# Fitting a minibinder to the helices of FlgN

The surface this binder covers on FlgN from Sulfurihydrogenibium is mostly helical, a long stretch of hydrophobic side chains interspersed with charged and polar ones. The binder has 71 residues and lays two helices against it. All structures and binding outcomes here are computed, and none is measured.

Target sequence: MDKIEKILENLINLLEKENKLLINAINDDKAPEEIMKIVEEKQSLLSELANFEVKDFENLSPTLKEKINKIKELTAINQTIASSNLNLIEEIFQAVFQSATTYSLEGESKKSSGVLLNKKI

Starting binder: KKLKKLRKRIKKLAKEIEEAAEEAAEILEDDDDDDDEEKKAKKLKYFLIALSLYQEVDVDIIEFLDFIEEQ

Structure prediction before any mutation:
Amino acid sequence: MDKIEKILENLINLLEKENKLLINAINDDKAPEEIMKIVEEKQSLLSELANFEVKDFENLSPTLKEKINKIKELTAINQTIASSNLNLIEEIFQAVFQSATTYSLEGESKKSSGVLLNKKI
Amino acid sequence: KKLKKLRKRIKKLAKEIEEAAEEAAEILEDDDDDDDEEKKAKKLKYFLIALSLYQEVDVDIIEFLDFIEEQ
């Protein structure tokens, strides 16, 4: 088995696991820790992939191309869910924990225009 | 040369992720403060950080996959 193919397969398996996590993340008390574990695992796989040389990526097999397309497809789906989760978390934080203290937490990030835009949509 | 730039970004993000994971461990150790509202705010802050890093990792992954397909 090609090492690159194995890394891509591991990414696909991880993306399927995180899809289930992201769907229920708002209702999962352990979601922050579980997401960070997923992030660590994905970063490790990406770092492994980045250690190959340019020549190792020449002449991509149809199998590798198919796995790449699957990763892109699953990533797009999961990113949509993650963005929805992020918007909901920001909304919950403002509604439950208050205006002044929560606003300071978010305003200090200097993403206030982007946050307000997401809240509106 | 493009690979070198991608490796540098990937390494930088790996460090940010490691630091965030260490901060999470410290948040758990501060449970004896017993301010319930502050504990909830810290957990929600960590949730936002985790999701932000999650999205950043995916950006690096997609850009690296695009790089692979260009070869």

Each trial makes several swaps in the incumbent, the best design so far, so an outcome belongs to the whole set.

## L13V/A21L/L51A

Does L13V/A21L/L51A gain or lose predicted affinity against the starting design? It loses a great deal. Binder Leu51 packs against target Ile35, Asn85 and Leu86, whereas alanine reaches only Leu86, probably leaving a hydrophobic gap. The binder's new Leu21 meets target Met36, but its Lys43 loses a salt bridge to target Glu33.

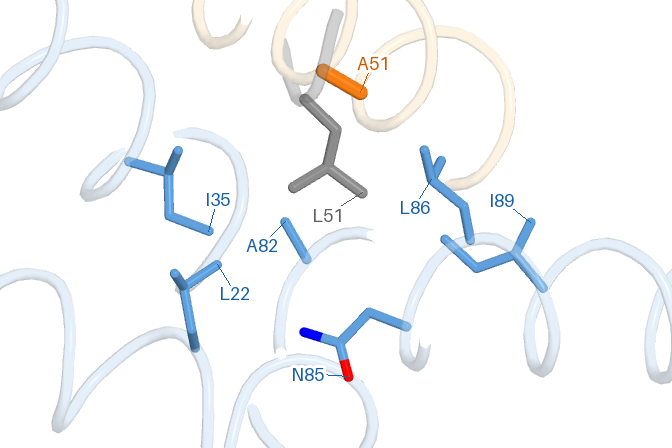
L51A near target Ile35, Asn85 and Leu86, with the old side chain gray, the new one orange and target residues blue. These views use one predicted model apiece and draw its polar contacts as dashes; the text counts only contacts that most of the models share.

## K40R/L48A/Y54S

Is predicted binding better after K40R/L48A/Y54S, or not? Better, yes, and this becomes the incumbent. Binder Tyr54 packs among target Glu18, Leu22, Val39 and Ala82. Serine gives up that packing but keeps the hydrogen bond to Glu18 and adds one to target Lys42, so a small polar group may suit this charged spot. Binder Ala48 still touches target Ile89, and binder Arg40 finds no lasting partner.

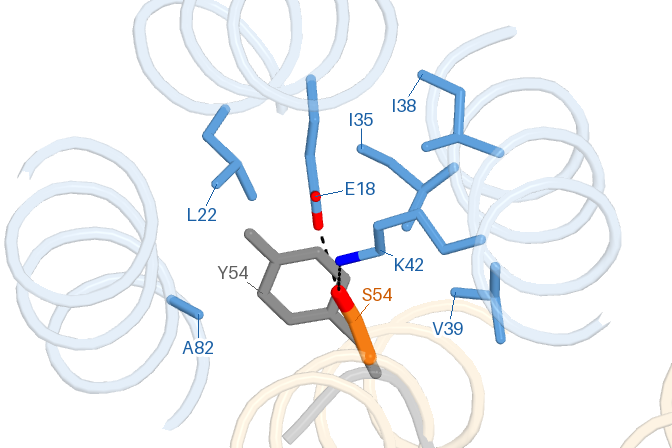
Y54S beside target Glu18, Leu22, Val39 and Lys42.

## L53T/S54W/Q55S

Is L53T/S54W/Q55S modelled as a stronger binder, a weaker one, or unchanged? Much weaker. Binder Trp54 packs widely but loses the hydrogen bond to target Lys42. Binder Ser55 drops glutamine's bonds to target Gln79 and Ser83, and binder Thr53 only grazes target Met36. Added bulk apparently cannot replace these interactions.

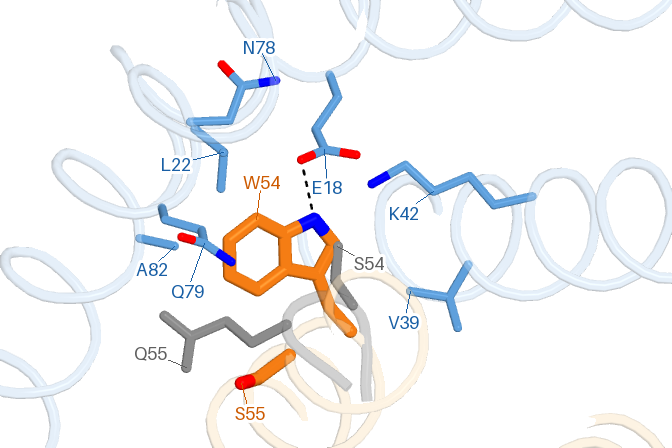
S54W/Q55S near target Glu18, Lys42, Gln79 and Ala82.

## E37L/L51R/D60W

Is E37L/L51R/D60W predicted to bind less well than the incumbent? No, about as well, and the incumbent stays. Binder Arg51 keeps leucine's contacts with target Ala82, Asn85 and Leu86 and adds Leu22, its long aliphatic stem plausibly standing in for leucine. The other swaps leave their own contacts unchanged.

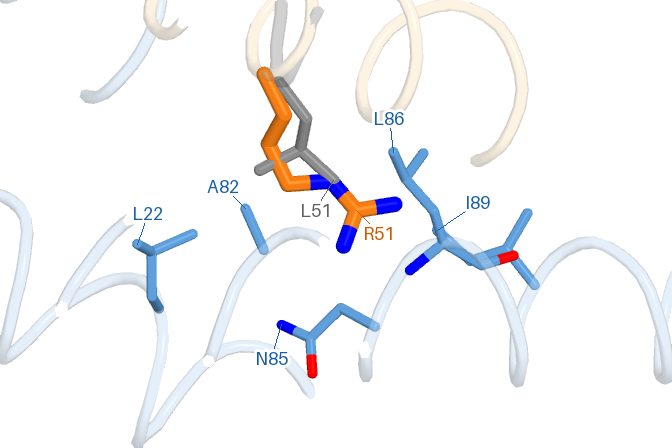
L51R among target Leu22, Ala82, Asn85 and Leu86.

## A25R/Y46F/F47L

What affinity change is expected for A25R/Y46F/F47L? An increase, making this the new incumbent. Binder Arg25 forms salt bridges with target Glu33 and Glu40, which alanine cannot do. Binder Phe46 keeps tyrosine's packing on target Pro32 and Met36 and adds Glu33, while binder Leu47 retains phenylalanine's partners. The charge pairing is a likely contributor, though it is not tested alone.

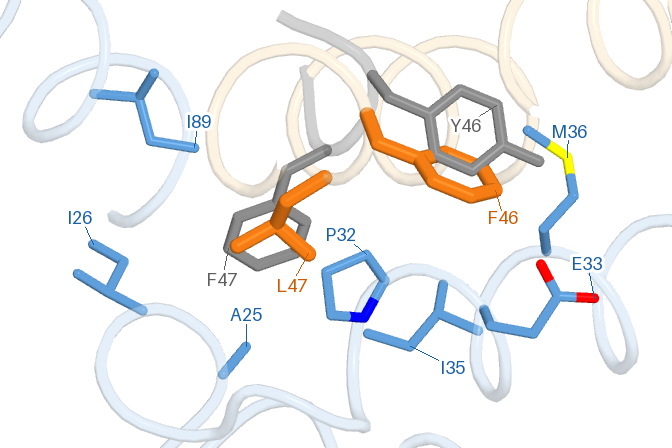
Y46F/F47L near target Ala25, Ile26, Pro32, Met36 and Ile89.

## R25L/I27V/F64Y

Does R25L/I27V/F64Y come out better, worse or tied in predicted binding? Far worse. Binder Leu25 forfeits both of arginine's salt bridges, which supports their importance. Binder Tyr64 keeps phenylalanine's packing and bonds to the backbone of target Leu49, but burying a hydroxyl in this hydrophobic patch may carry a cost. Binder position 27 stays off the interface.

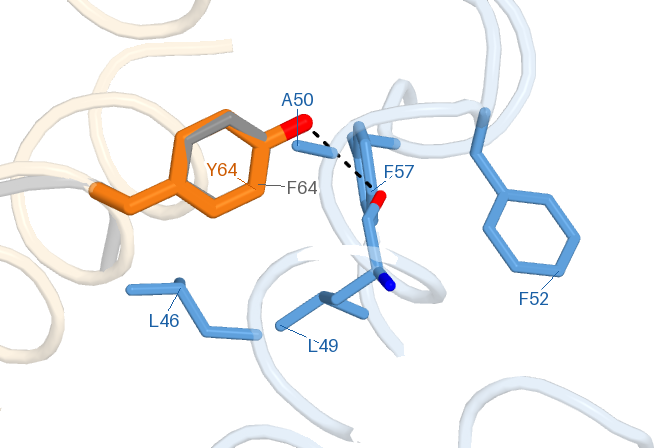
F64Y against target Leu46, Leu49, Ala50 and Phe57.

## R40Y/I61V/L65F

Would R40Y/I61V/L65F gain or lose modelled affinity? It loses affinity. Binder Tyr40 lacks the hydrogen bond that Arg40 makes in the incumbent to the backbone of target Ile26. The shorter binder Val61 no longer reaches target Lys42. Binder Phe65 extends to target Leu8, Leu11 and Leu49, yet the extra packing does not rescue the set.

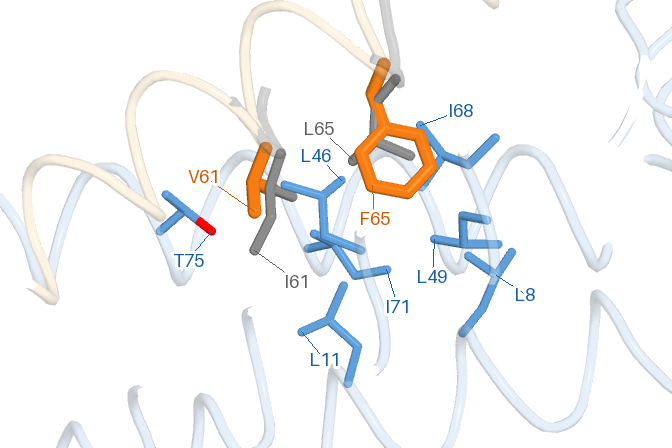
I61V/L65F near target Leu8, Leu11, Leu46 and Ile71.

## E23K/F46M/D60H

Does E23K/F46M/D60H improve predicted binding? No, it is essentially unchanged, so the incumbent stands. Binder Met46 holds target Pro32 but lets go of Glu33 and Met36, suggesting that the ring is dispensable. Binder positions 23 and 60 have little or no target contact either way.

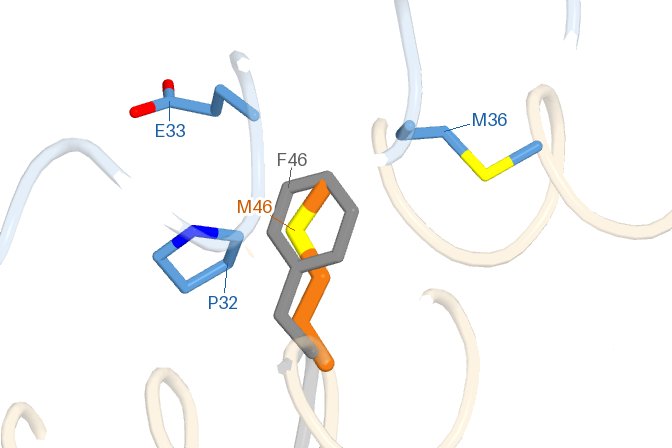
F46M beside target Pro32, Glu33 and Met36.

## L13P/K45A/F46M

Where does L13P/K45A/F46M fall in the predictions: stronger, weaker or unchanged? Weaker. Binder Ala45 loses most of lysine's contact with target Phe93, and binder Met46 only brushes target Pro32. Since F46M was tolerated before, suspicion falls on K45A and on binder Pro13, which may distort the first helix.

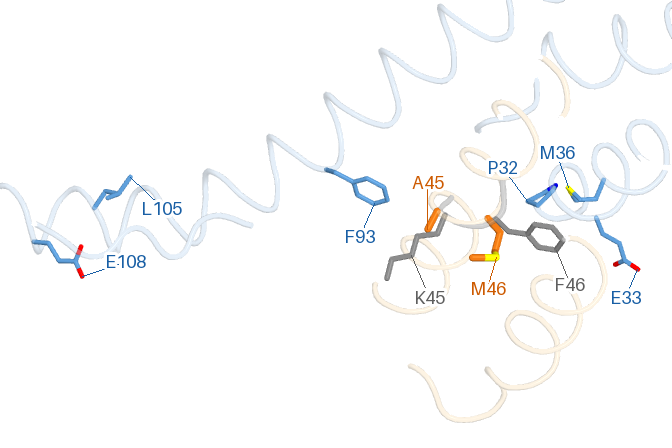
K45A/F46M near target Pro32, Met36 and Phe93.

## E23D/L44A/L65V

Should we expect E23D/L44A/L65V to bind less well than the incumbent? Yes, less well. Binder Leu44 spans target Ile89, Ile92 and Phe93, while alanine keeps only Phe93. Binder Val65 trades target Ile71 for Lys72. Both swaps probably thin the hydrophobic packing, whereas binder position 23 remains out of contact.

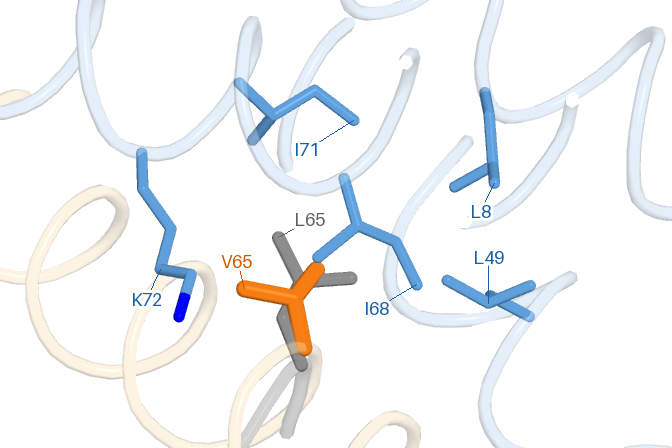
L65V near target Ile68, Ile71 and Lys72.

## I17V/L44P/D60A

How should predicted affinity move with I17V/L44P/D60A? It decreases. Binder Pro44, like alanine, loses target Ile89 and Ile92, and it may also strain the second helix. Binder Val17 retains target Val39 and Gln43 and adds Glu40, and binder position 60 stays marginal, leaving proline the likeliest cause.

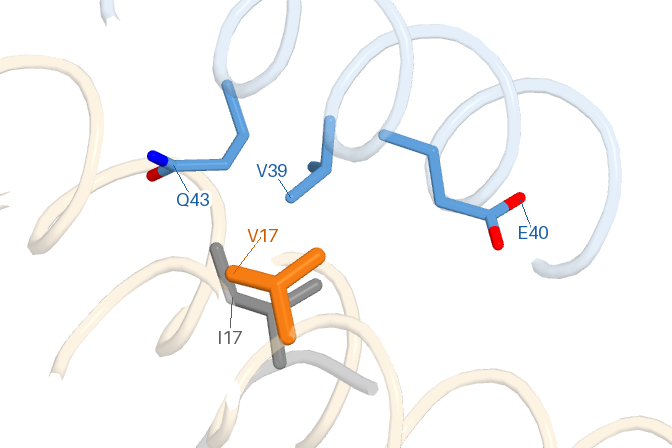
I17V beside target Val39, Glu40 and Gln43.

## A24R/I61V/F67L

Better, worse or a tie: what is the prediction for A24R/I61V/F67L? Worse by a wide margin, although binder Arg24 gains a salt bridge to target Glu33. Binder Val61 again loses target Lys42, and binder Leu67 loses faint contacts with target Val54 and Phe57. These modest changes do not readily explain so large a drop.

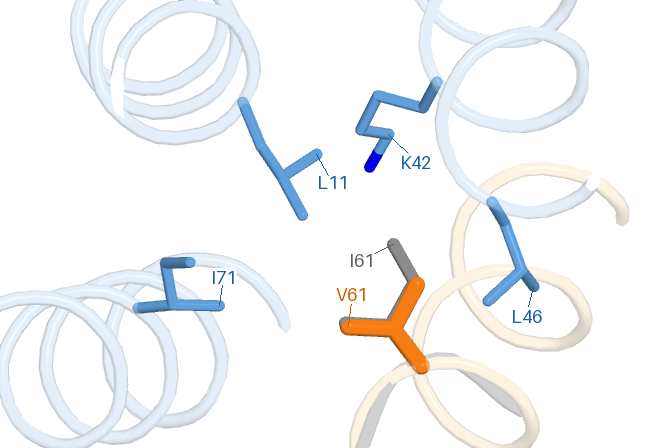
I61V among target Leu11, Lys42, Leu46 and Ile71.

## L3Y/A50K/L51I

Is L3Y/A50K/L51I expected to gain or lose affinity? It loses heavily. Binder Lys50 puts a long, charged side chain where alanine sits against hydrophobic target Ile35 and Met36, a plausible mismatch. Binder Ile51 trades target Ile35 for Leu22 and Asn85. Binder Tyr3 bonds to the backbone of target Phe52, while binder Arg7 loses its own bond there.

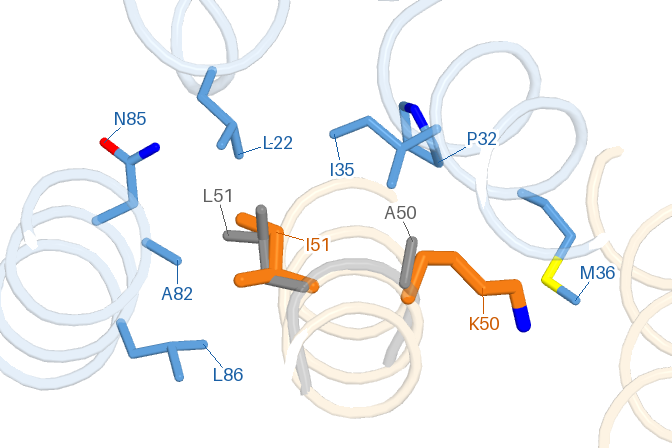
A50K/L51I near target Leu22, Ile35, Met36 and Leu86.

## E23K/D58N/E69Y

Is modelled binding any better after E23K/D58N/E69Y? It is about the same, and the swaps are not kept. Binder Asn58 replaces a salt bridge to target Lys42 with hydrogen bonds to Lys42 and Gln79, and removes a negative charge near target Glu18, perhaps an even trade. Binder Tyr69 loses the salt bridge to target Lys72 but packs on target Lys65 and Ile68.

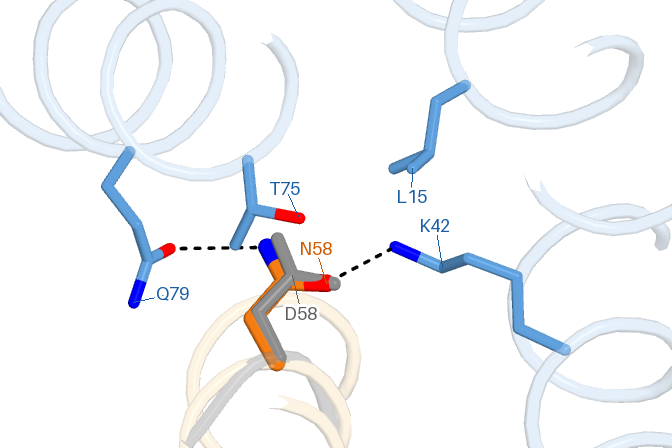
D58N near target Lys42, Thr75 and Gln79.

## R7K/F64Y/F67L

Do the predictions class R7K/F64Y/F67L as stronger, weaker or unchanged? Weaker. Binder Lys7 keeps arginine's backbone hydrogen bonds to target Ala50 and Phe52 but misses the salt bridge to Glu53, so charge alone seems insufficient. F64Y again brings a hydroxyl into a hydrophobic patch, and F67L again removes light contacts.

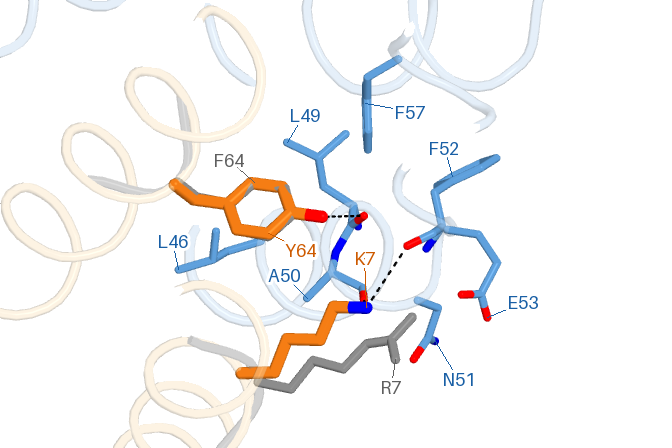
R7K/F64Y near target Leu49, Ala50, Phe52, Glu53 and Phe57.

## L47Y/L51Y/I68M

Does L47Y/L51Y/I68M bind less well than the incumbent in the model? Yes, less well. Binder Tyr47 hydrogen-bonds to the backbone of target Ala25 and Asp28, and binder Tyr51 to target Asn85. However, Tyr47 loses target Ile26, Tyr51 loses target Ala82, and binder Met68 loses target Leu60. The rigid rings may fit less comfortably than leucines.

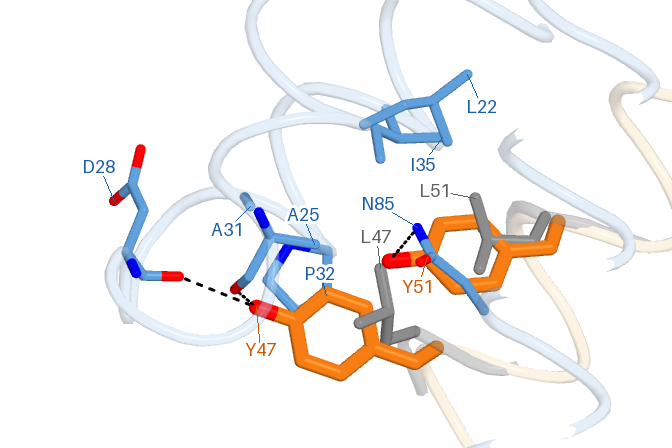
L47Y/L51Y near target Ala25, Asp28, Ile35 and Asn85.

## A41I/K43H/E69A

What change in affinity is predicted for A41I/K43H/E69A? A decrease. Binder His43 keeps lysine's backbone bond to target Asp29 and adds one to Asp28, and binder Ile41 stays peripheral. The clearest loss is at binder Ala69, which gives up both the salt bridge to target Lys72 and the packing on target Ile68 that tyrosine preserved.

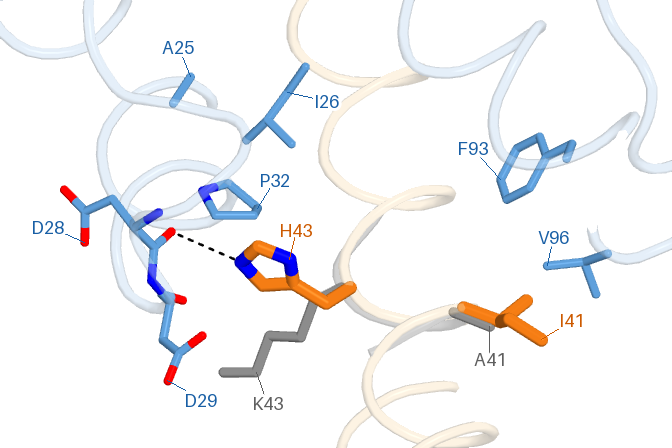
A41I/K43H near target Asp28, Asp29, Pro32 and Phe93.

## I10L/L53I/E69R

Is I10L/L53I/E69R computed to be better, worse or tied? Worse. Binder Arg69 bonds to target Asn69 but replaces the salt bridge to target Lys72 with a potentially repulsive charge. Binder Leu10 loses target Ser47, while binder Ile53 adds target Val39. Binder Arg25 also loses its bridge to target Glu40, so several causes are possible.

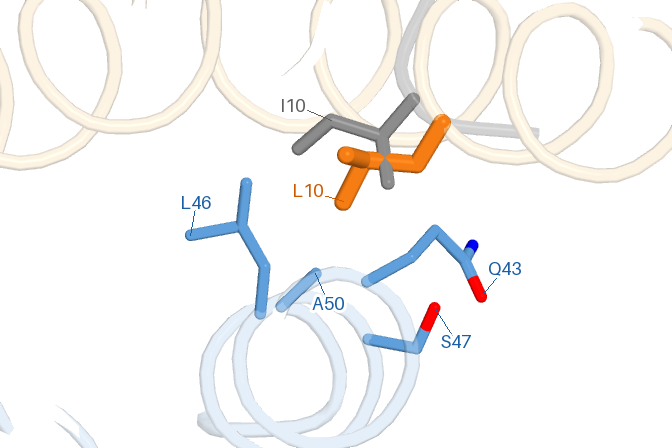
I10L beside target Gln43, Leu46, Ser47 and Ala50.

## R7S/F46M/I49V

Does predicted affinity rise or fall with R7S/F46M/I49V? It falls sharply. Binder Ser7 is too short to keep arginine's bonds to the backbone of target Ala50 and Phe52 or its salt bridge to Glu53. Binder Val49 loses only a glancing contact with target Met36, and F46M has been tolerated once, so losing Arg7 probably matters most.

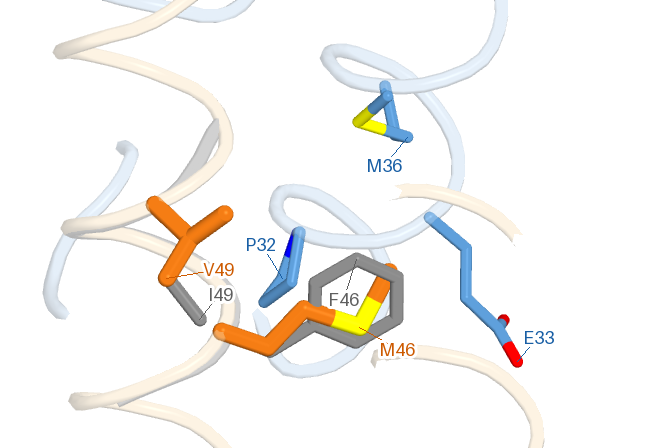
F46M/I49V near target Pro32, Glu33 and Met36.

## What this target wants from a binder

The best design carries K40R/L48A/Y54S and A25R/Y46F/F47L. It is predicted to bind far better than the start, with a confidently modelled interface.

Final binder: KKLKKLRKRIKKLAKEIEEAAEEAREILEDDDDDDDEEKRAKKLKFLAIALSLSQEVDVDIIEFLDFIEEQ

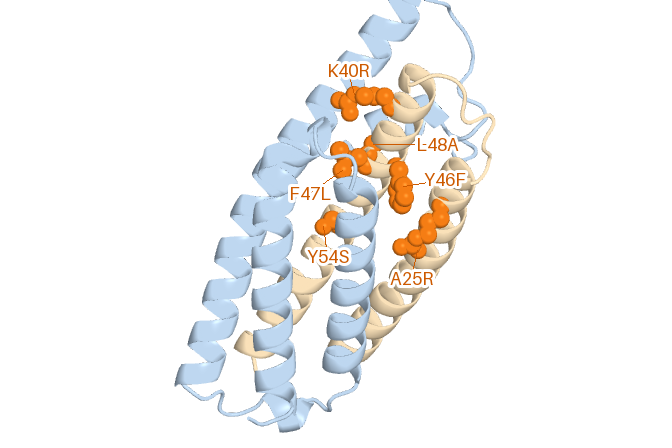
The final complex, with the target pale blue, the binder pale orange and side chains that differ from the start as orange spheres.

Although no swap is tested alone, the predictions favor a hydrophobic face along the binder's second helix. Binder Leu44 and Leu47 cover the patch around target Ile89, and binder Ala50 and Leu51 sit against target Ile35. Binder Ile61, Phe64, Leu65 and Ile68 cover the surface around target Leu46, Leu49, Phe57 and Ile71.

The predictions also favor well-placed polar groups: binder Arg7 for target Glu53 and the nearby backbone, binder Arg25 for target Glu33 and Glu40, a small binder Ser54 for target Glu18 and Lys42, and binder Gln55 for target Gln79 and Ser83. There appears to be latitude for arginine at binder position 51, methionine at 46, asparagine at 58, and glutamate or tyrosine at 69.

The predictions argue against sets that remove binder Arg7 or Arg25, shorten binder residues 44, 51 or 61, enlarge 50 or 54, add a hydroxyl at 64, or put proline in either helix. Extra contacts alone are no assurance of better predicted binding.